# Reading an Interface Through Substitutions: A Two-Helix Minibinder on a DUF4402 Domain

The target is a DUF4402 domain-containing protein from an Alphaproteobacteria bacterium. The binder is a 94-residue minibinder. Substitutions were tried in sequence, each on the best design so far, which these notes call the current lead. Structures were modelled, and the verdict on whether a mutant bound better, worse or the same was also computed; nothing here was measured at the bench.

Target sequence: MRKYFLLSAVALLAATNVNATYQAQDELVVNAEVAYAVDLNCSALDFGKIIMKVNPTQDSTVTIFDGVDGFTGDILDVQGGNQATCDSDKMNSTIGTAEDTSVVLSHESTADKLSATITQTYDNWFGGTLTIPAGSPSGKYTGTTTVTVTFE

Starting design: GEYKEKKTSKHNAFSEEDIKKYKEILKELRKSPKKLLKGEFKKGDIIRVNIKDYGVSDKMANFIYRVLERAKEKFKLKALEYDEEKEEFSLIVN

Computed backbone of the complex, before any changes:
Amino acid sequence: MRKYFLLSAVALLAATNVNATYQAQDELVVNAEVAYAVDLNCSALDFGKIIMKVNPTQDSTVTIFDGVDGFTGDILDVQGGNQATCDSDKMNSTIGTAEDTSVVLSHESTADKLSATITQTYDNWFGGTLTIPAGSPSGKYTGTTTVTVTFE
Amino acid sequence: GEYKEKKTSKHNAFSEEDIKKYKEILKELRKSPKKLLKGEFKKGDIIRVNIKDYGVSDKMANFIYRVLERAKEKFKLKALEYDEEKEEFSLIVN
């Protein structure tokens, strides 16, 4: 998102001093909730530990479809990461479909946020793409969302 | 034939176009091979996934291969074959 109305540009400049310890954490938890009469238990969607270049200058992304399947921008490496799986006592592994959804991830100690799209990749597996704006502070980001699974 | 995974870079994520094409293929997998996703197939069935007309990248083709390998393992199917000329995967039931 590039459409910002900045109220304190001078304060932002002071806050953007170069920091050699610049790192984003890679642990992410995403839960799903079934909207149709089936209890669903989902493991977390984890984008992994994301190692950023010092002084990133562009948005970066991490994609999980099978595991960490790739990354763009100012990312040096991604360690770990897992797609989510959703199971139910009443499902024989899958049958339903889920539309893409979005989740906002909040930083553990600041007001900074990341965004991700969540995509059903195969069966009861959920992956997606995490976007990391330039200047995002290091630390853990977490969020939750509701996934609606439709059974036919 | 056997599908051979192609060299790709981790520094290039899937394009938006690749993701869109995969979702189209997934829709077809759910419609036509509903049996595969539910494990509702019979001895001798051949489940075909043709990717030629989608024009997916090598990286996306590798991913589709891995998805089908997991389906083969999960449902204990006989084989996963690939016809390079047709760009078509075949899952063979025992």

The starting design met the target with one loop and two helices. In the loop, the binder's K10 paired backbone to backbone with the target's F71, and H11, A13 and F14 sat nearby, around the target's G70, F71 and D69. Helix 1 ran past the target's F65, T121 and Y122, using I19, Y22 and L26, while K23 formed a salt bridge with D100. Helix 2 placed F63 on F65 and D66, V67 on Y122, and a set of basic residues near the target's acids: R66 by D66 and D69, R70 by D66, and K74 by D123. The site therefore offers both exposed aromatic rings and negative charge. As you read each heading, try to guess the outcome before going on.

## H11F+R70F

This mutant, with one substitution in the loop and one on helix 2, was predicted to improve binding by a large margin, and it became the current lead. H11 had packed on the target's F71, and F11 did the same. R70 had bridged to D66 and lain on W125; F70 gave up the charge pairing and packed on Y122 and W125. The likely reason is that aromatic side chains suit a surface rich in aromatic rings, but the two changes came together, so neither can claim the gain.

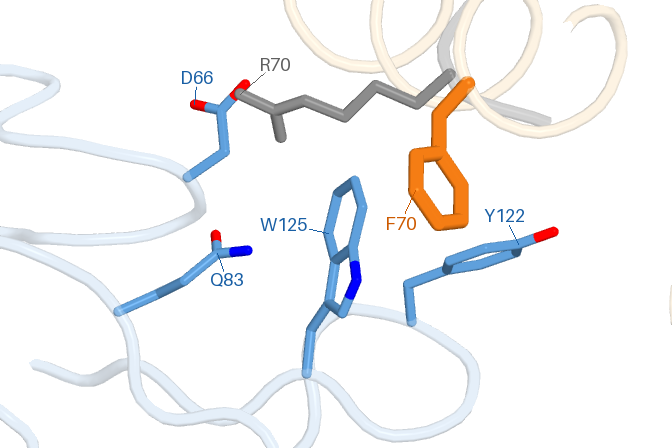
R70F on the binder, with the old side chain in gray, the new one in orange, and the target's D66, Q83, Y122 and W125 in blue. The close-ups each come from a single predicted structure, whose polar contacts are dashed; the discussion ignores those that don't recur across predictions.

## E16A+P33E

Both substitutions fell on helix 1, and together they were predicted to improve binding; the lead now carried them too. Position 16 had no steady contact with the target before or after. P33 had none either, but E33 packed on the target's Y122 and hydrogen-bonded to it. A plausible reading is that a polar side chain gave Y122 a partner that proline could not, though the contribution of E16A was never isolated.

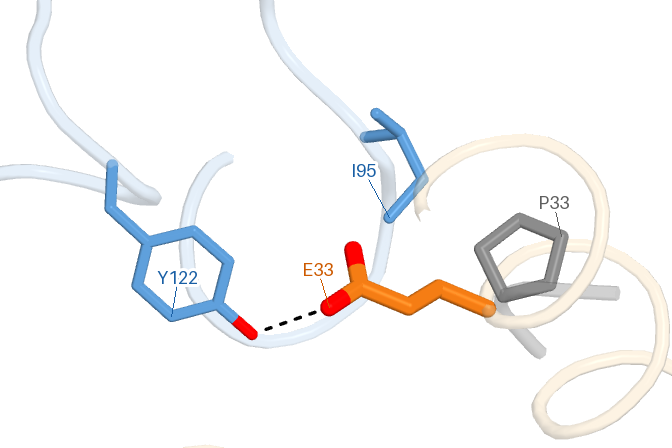
P33E on the binder, with the target's I95 and Y122.

## K23Y+R30M

Here two basic residues of helix 1 were replaced, and the mutant was predicted to impair binding severely. The current lead was kept. In it, K23 formed a salt bridge with the target's D100 and a hydrogen bond to T119, while R30 packed on I95 and T97 and hydrogen-bonded to Q120. The mutant's placement was too uncertain to read any new contacts. One probable factor is that tyrosine has no positive charge to offer D100, but the pair cannot be separated.

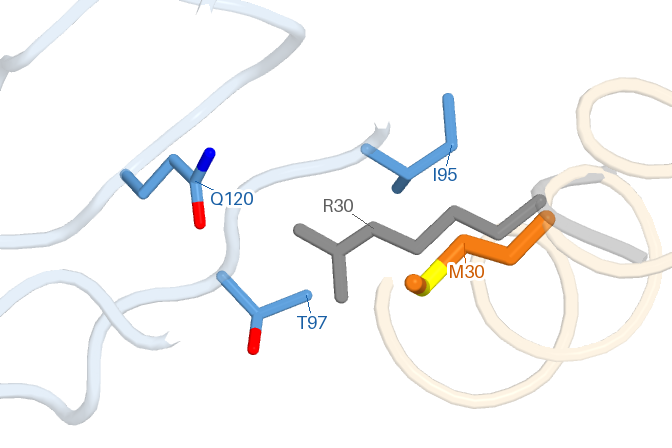
R30M laid onto the earlier design's pose, with the target's I95, T97 and Q120.

## I19Q

This single substitution on helix 1 was also predicted to impair binding by a large margin, so I19 stayed. I19 had packed on the target's F65. No trustworthy pose emerged for the glutamine version, so its contacts are unknown. The simplest inference is that a polar amide is a poor replacement for a greasy side chain resting against a phenylalanine.

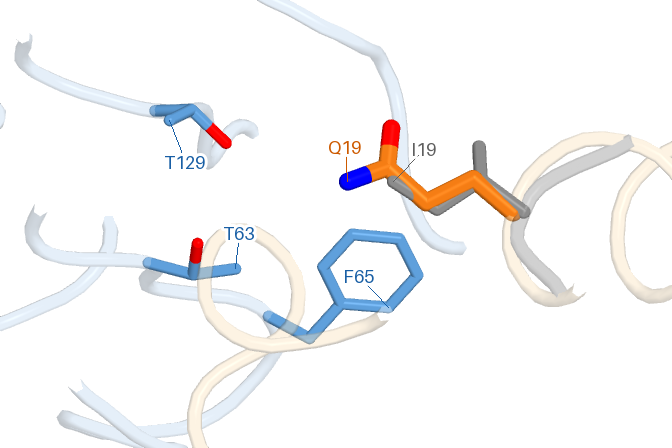
I19Q laid onto the earlier design's pose, with the target's T63, F65 and T129.

## Y22Q

Three residues along the same helix, Y22Q was predicted to impair binding, though less drastically, and was not carried forward. Y22 had packed on the target's F65 and T121, and its side chain had hydrogen-bonded to the backbone of T121. Q22 kept the hydrogen bond and the contact with F65 but lost the packing on T121. Nearby, K23 lost its links to D100 and T119, and R30 lost its bond to Q120. Glutamine has no ring, and the smaller packing surface probably mattered.

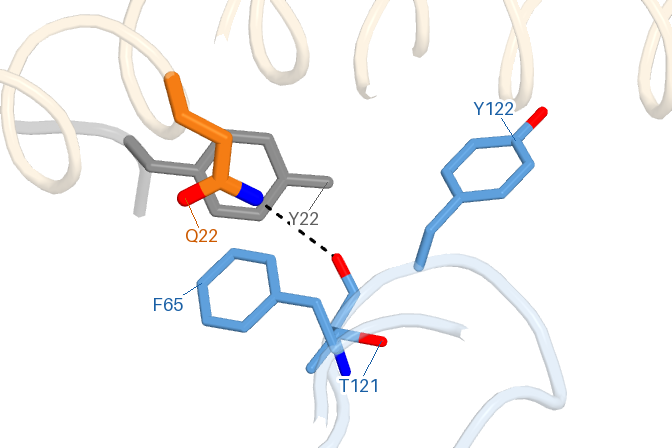
Y22Q on the binder, with the target's F65, T121 and Y122.

## F11N+A71V

With one change in the loop and one on helix 2, this mutant was predicted to impair binding greatly; the lead was unchanged. F11 had packed on the target's F71, whereas N11 hardly reached it. V71, by contrast, gained packing on Y122 that A71 had lacked. The backbone pairing between the binder's N12 and F71 also disappeared, as did R66's salt bridge with D69. Swapping an aromatic side chain for a small polar one beside F71 is the likelier source of harm, but the pair was not split.

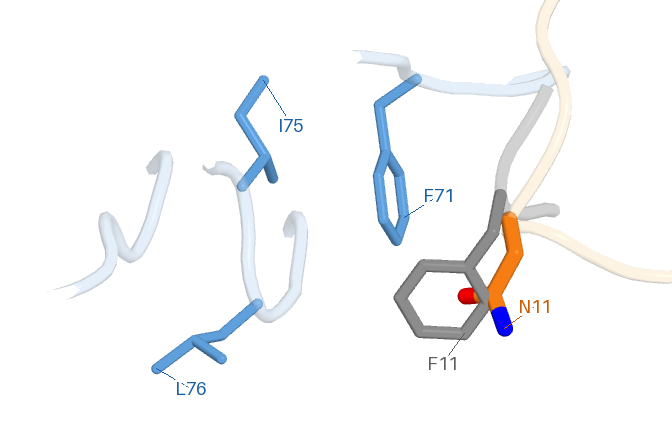
F11N on the binder, with the target's F71, I75 and L76.

## K10G

Removing the side chain at loop position 10 was predicted to impair binding, and K10 was retained. K10 had packed on the target's F71 and paired with it backbone to backbone. G10 made only slight contact with G70, and N12 lost its own backbone pairing with F71. A13 moved into contact with G70 and F71, without rescuing the prediction. Glycine has no side chain to lay against F71, which probably explains part of the loss.

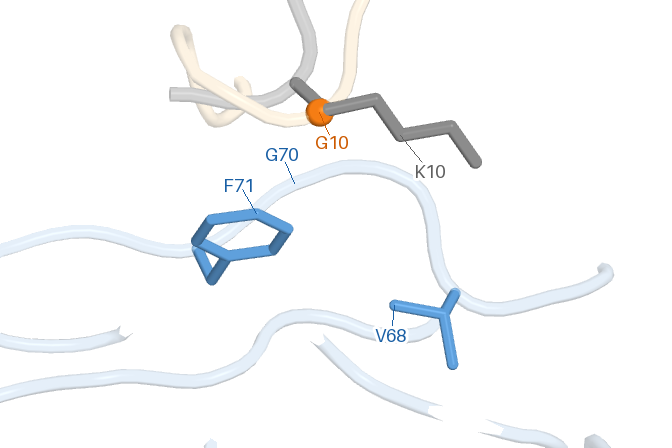
K10G on the binder, with the target's V68, G70 and F71.

## E33Q

On helix 1, this substitution was predicted to leave binding about as it was, and the lead kept E33. Both side chains packed on the target's Y122 and hydrogen-bonded to it. Glutamine is close to glutamate in size but carries no charge, so the negative charge itself seems to matter little here. The exchange is a useful control for the earlier P33E.

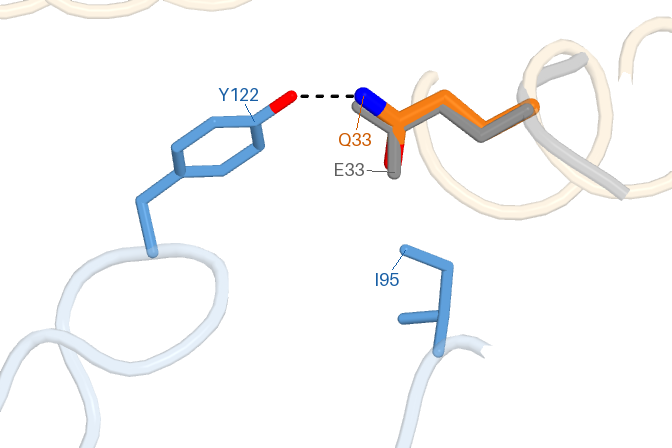
E33Q on the binder, with the target's I95 and Y122.

## K59F+F63D

For these two changes on helix 2, the prediction was a severe impairment of binding, and neither was kept. The side chain of K59 had hydrogen-bonded to the backbone of the target's D69; F59 packed on V68 instead. F63 had covered F65, D66 and W125, but D63 touched only D66, an acid facing an acid. Like charges repel, which offers a reasonable explanation, although K59F may have contributed.

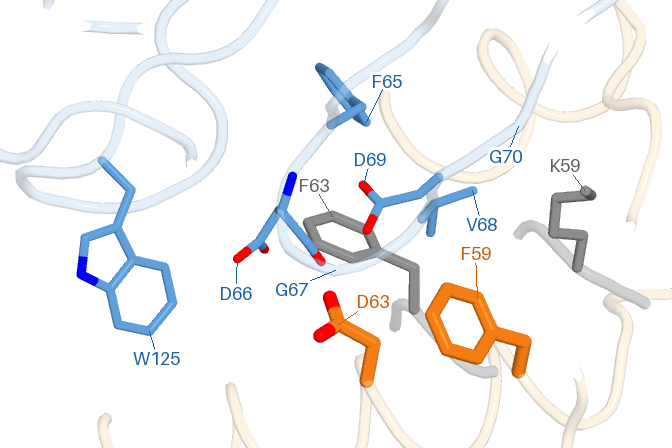
F63D and K59F on the binder, with the target's F65, D66, G67, V68, D69, G70 and W125.

## A13M+K74R

This mutant, altered in the loop and near the end of helix 2, was predicted to impair binding by a wide margin and was set aside. On paper it looked richer: M13 packed on the target's G70, F71 and T72, where A13 had made only light contact, and R74 kept its salt bridge with D123 while adding hydrogen bonds to the backbones of M91 and T94. Yet K10 and N12 both lost their backbone pairing with F71. The bulk of methionine may have disturbed the loop, though this remains a guess.

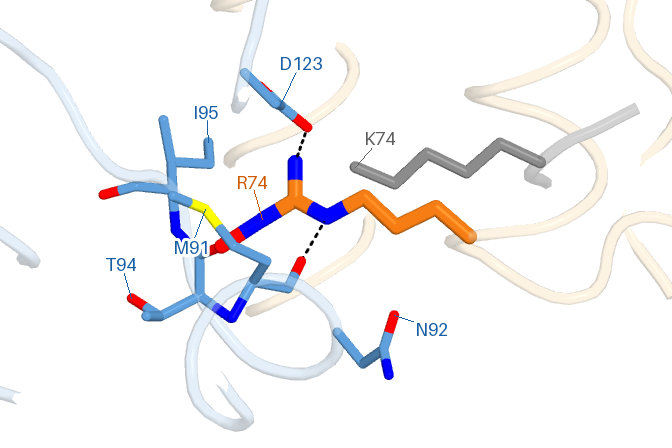
K74R on the binder, with the target's M91, N92, T94, I95 and D123.

## K59R+V67I

Two conservative substitutions on helix 2 were together predicted to impair binding, and the current lead stood. R59 preserved the hydrogen bond to the backbone of the target's D69 and added packing on that residue. I67 stayed on Y122 and reached W125 as well. Nothing in these contacts accounts for the poorer prediction. It is a reminder that a longer contact list is not the same as better predicted binding.

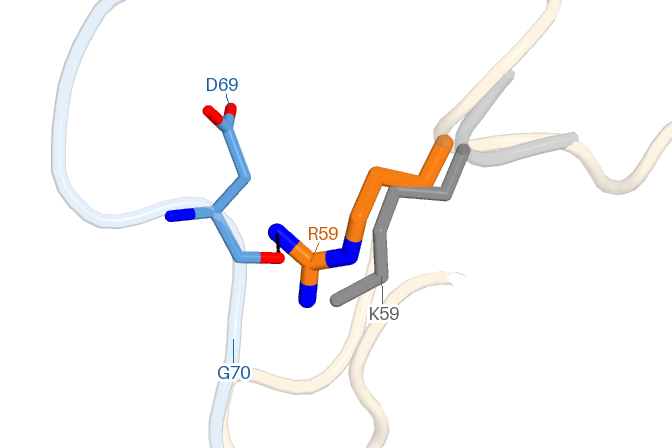
K59R on the binder, with the target's D69 and G70.

## Y22E+K59L

One change on each helix gave a mutant predicted to impair binding strongly, and the lead was left alone. E22 still packed on the target's F65 but lost both the packing on T121 and the hydrogen bond to its backbone. L59 only grazed D69, and the hydrogen bond that K59 had made to that residue's backbone was gone. Leucine's side chain cannot hydrogen-bond, and glutamate lacks tyrosine's ring, so both changes plausibly hurt.

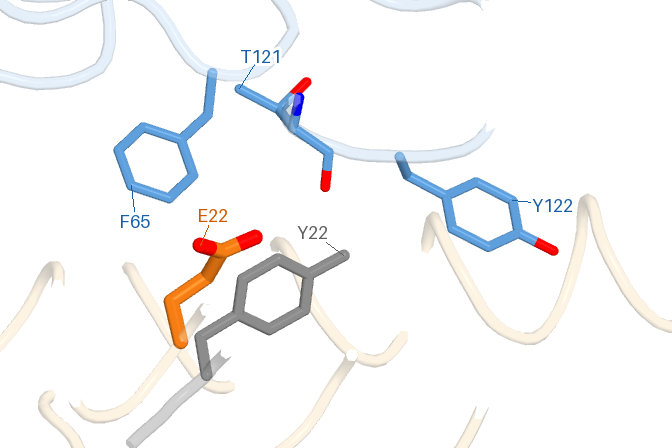
Y22E on the binder, with the target's F65, T121 and Y122.

## V67L

Tested alone on helix 2, V67L was predicted to impair binding, and valine stayed. Both side chains packed on the target's Y122. Elsewhere, A13 gained packing on G70 and F70 lost its touch on D123. These small shifts do not explain the result.

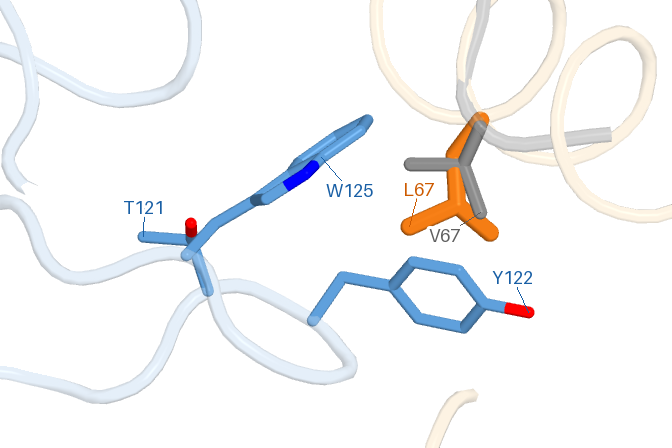
V67L on the binder, with the target's T121, Y122 and W125.

## E33A+K74H

This combination, spanning both helices, was predicted to impair binding by a large margin; it was not adopted. E33 had packed on and hydrogen-bonded to the target's Y122, while A33 made only a faint contact with I95. K74 had held a salt bridge with D123, and H74 barely met N92. Alanine's small side chain cannot hydrogen-bond, and the charge pairing with D123 was lost as well, so either change could be responsible.

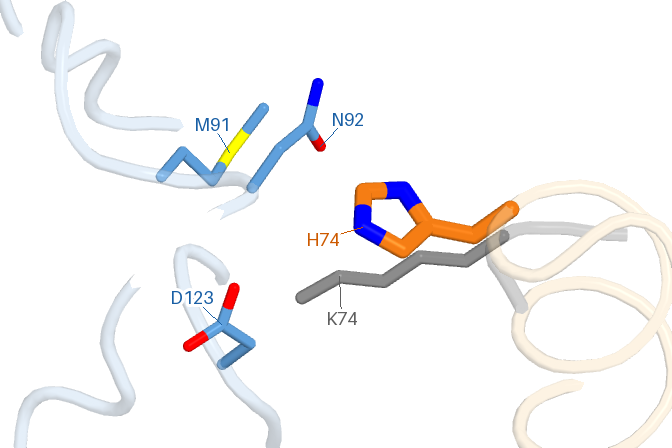
K74H on the binder, with the target's M91, N92 and D123.

## F11L+K34M

A loop change and a helix 1 change were together predicted to impair binding, so the lead kept F11 and K34. L11 still packed on the target's F71, but without an aromatic ring. M34 continued to pack on I95 and now on E152, though the salt bridge K34 had made with E152 was lost. K10 and N12 also lost their backbone pairing with F71. Methionine's lack of charge may have played a part, but the two effects cannot be told apart.

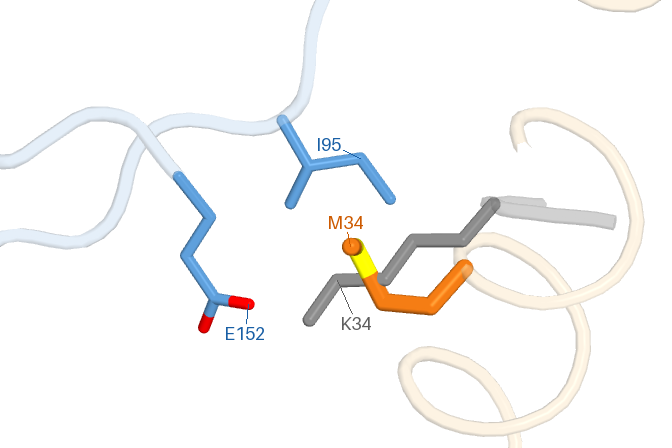
K34M on the binder, with the target's I95 and E152.

## G55N+F70R

This mutant, with one loop and one helix 2 substitution, was predicted to bind about as well as the lead, which was retained. Position 55 made no steady contact either way. R70 kept F70's packing on the target's Y122 and W125 and added a salt bridge with D123 and a hydrogen bond to N124. Meanwhile N12 lost its backbone pairing with F71, and K23 its salt bridge with D100. Arginine seems able to trade aromatic character for charge at this spot, near both rings and an acid.

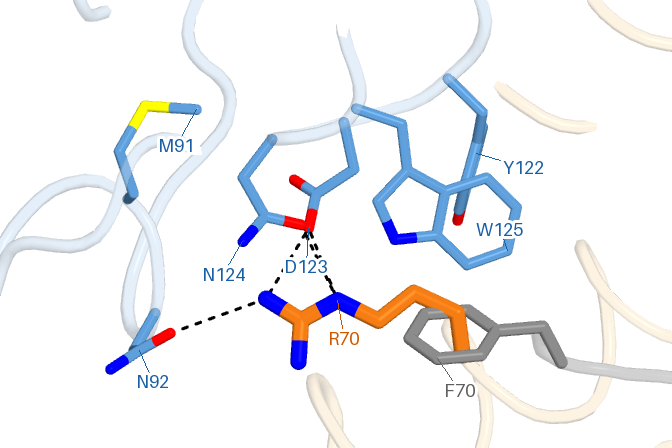
F70R on the binder, with the target's M91, N92, Y122, D123, N124 and W125.

## R30N

This lone helix 1 substitution was predicted to improve binding, and N30 entered the current lead. R30 had packed on the target's I95 and T97 and hydrogen-bonded to Q120; N30 kept only the contact with I95. Around it, however, the side chain of K23 gained a hydrogen bond to the backbone of Q120, and L29 packed on Y122. The shorter side chain may have made room for its neighbors, an inference that the contacts suggest but do not prove.

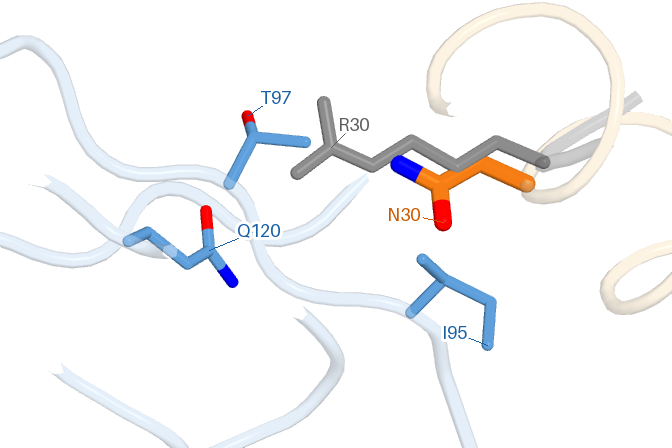
R30N on the binder, with the target's I95, T97 and Q120.

## K10W

Placing a large aromatic residue in the loop was predicted to impair binding severely, and K10 remained. W10 packed on the target's F71 and D77, but the backbone pairing that K10 had made with F71 was lost, as was N12's. K23 lost its hydrogen bond to the backbone of Q120, and R66 its salt bridge with D69. Tryptophan's bulk probably did not suit the loop here, even with an aromatic neighbor.

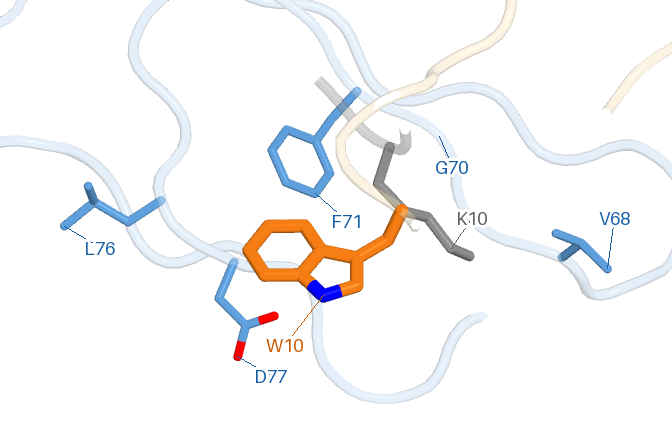
K10W on the binder, with the target's V68, G70, F71, L76 and D77.

## The final design

The best design overall was the lead carrying H11F, E16A, R30N, P33E and R70F. Compared with the starting design, it was predicted to improve binding by a large margin.

Final design: GEYKEKKTSKFNAFSAEDIKKYKEILKELNKSEKKLLKGEFKKGDIIRVNIKDYGVSDKMANFIYRVLEFAKEKFKLKALEYDEEKEEFSLIVN

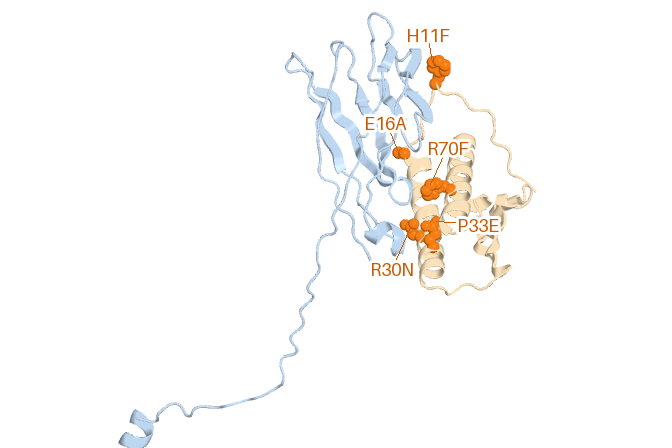
The whole final complex, with the target in pale blue, the binder in pale orange, and the side chains that differ from the start as orange spheres.

## What this target wants from a binder

The predictions favored a binder that covers the target's aromatic residues and answers its acids with positive charge. Against F71, they favored phenylalanine at binder position 11; asparagine and leucine did worse, though each came with a partner change. Position 10 favored lysine: glycine offered too little, and tryptophan was worse still, perhaps because of its bulk. Both findings came alongside lost backbone pairing with F71, a feature worth protecting.

Against F65, position 19 favored a greasy side chain over a polar one, and position 22 favored tyrosine, which also reaches T121. Position 63 appeared to need a greasy aromatic residue and to reject an acid beside D66, although that test included a second change. Near Y122, position 33 favored a side chain that can hydrogen-bond, with or without charge. Valine was preferred at 67, for reasons the contacts do not show.

For the acids, lysine at 23 and 74 appears well matched to D100 and D123, but every substitution there was tested with another. R66 faces D66 and D69 and was never varied. At 59, the changes tried all scored poorly in company, so keeping lysine is the cautious choice. Position 70 tolerated phenylalanine or arginine about equally, while position 30 favored a short asparagine over arginine.

What to avoid, as far as these predictions go, is acid against acid, polar side chains on the greasy patch at F65, and bulk in the loop that may cost its backbone pairing. Above all, do not simply count contacts: some mutants gained them and were still predicted to bind less well.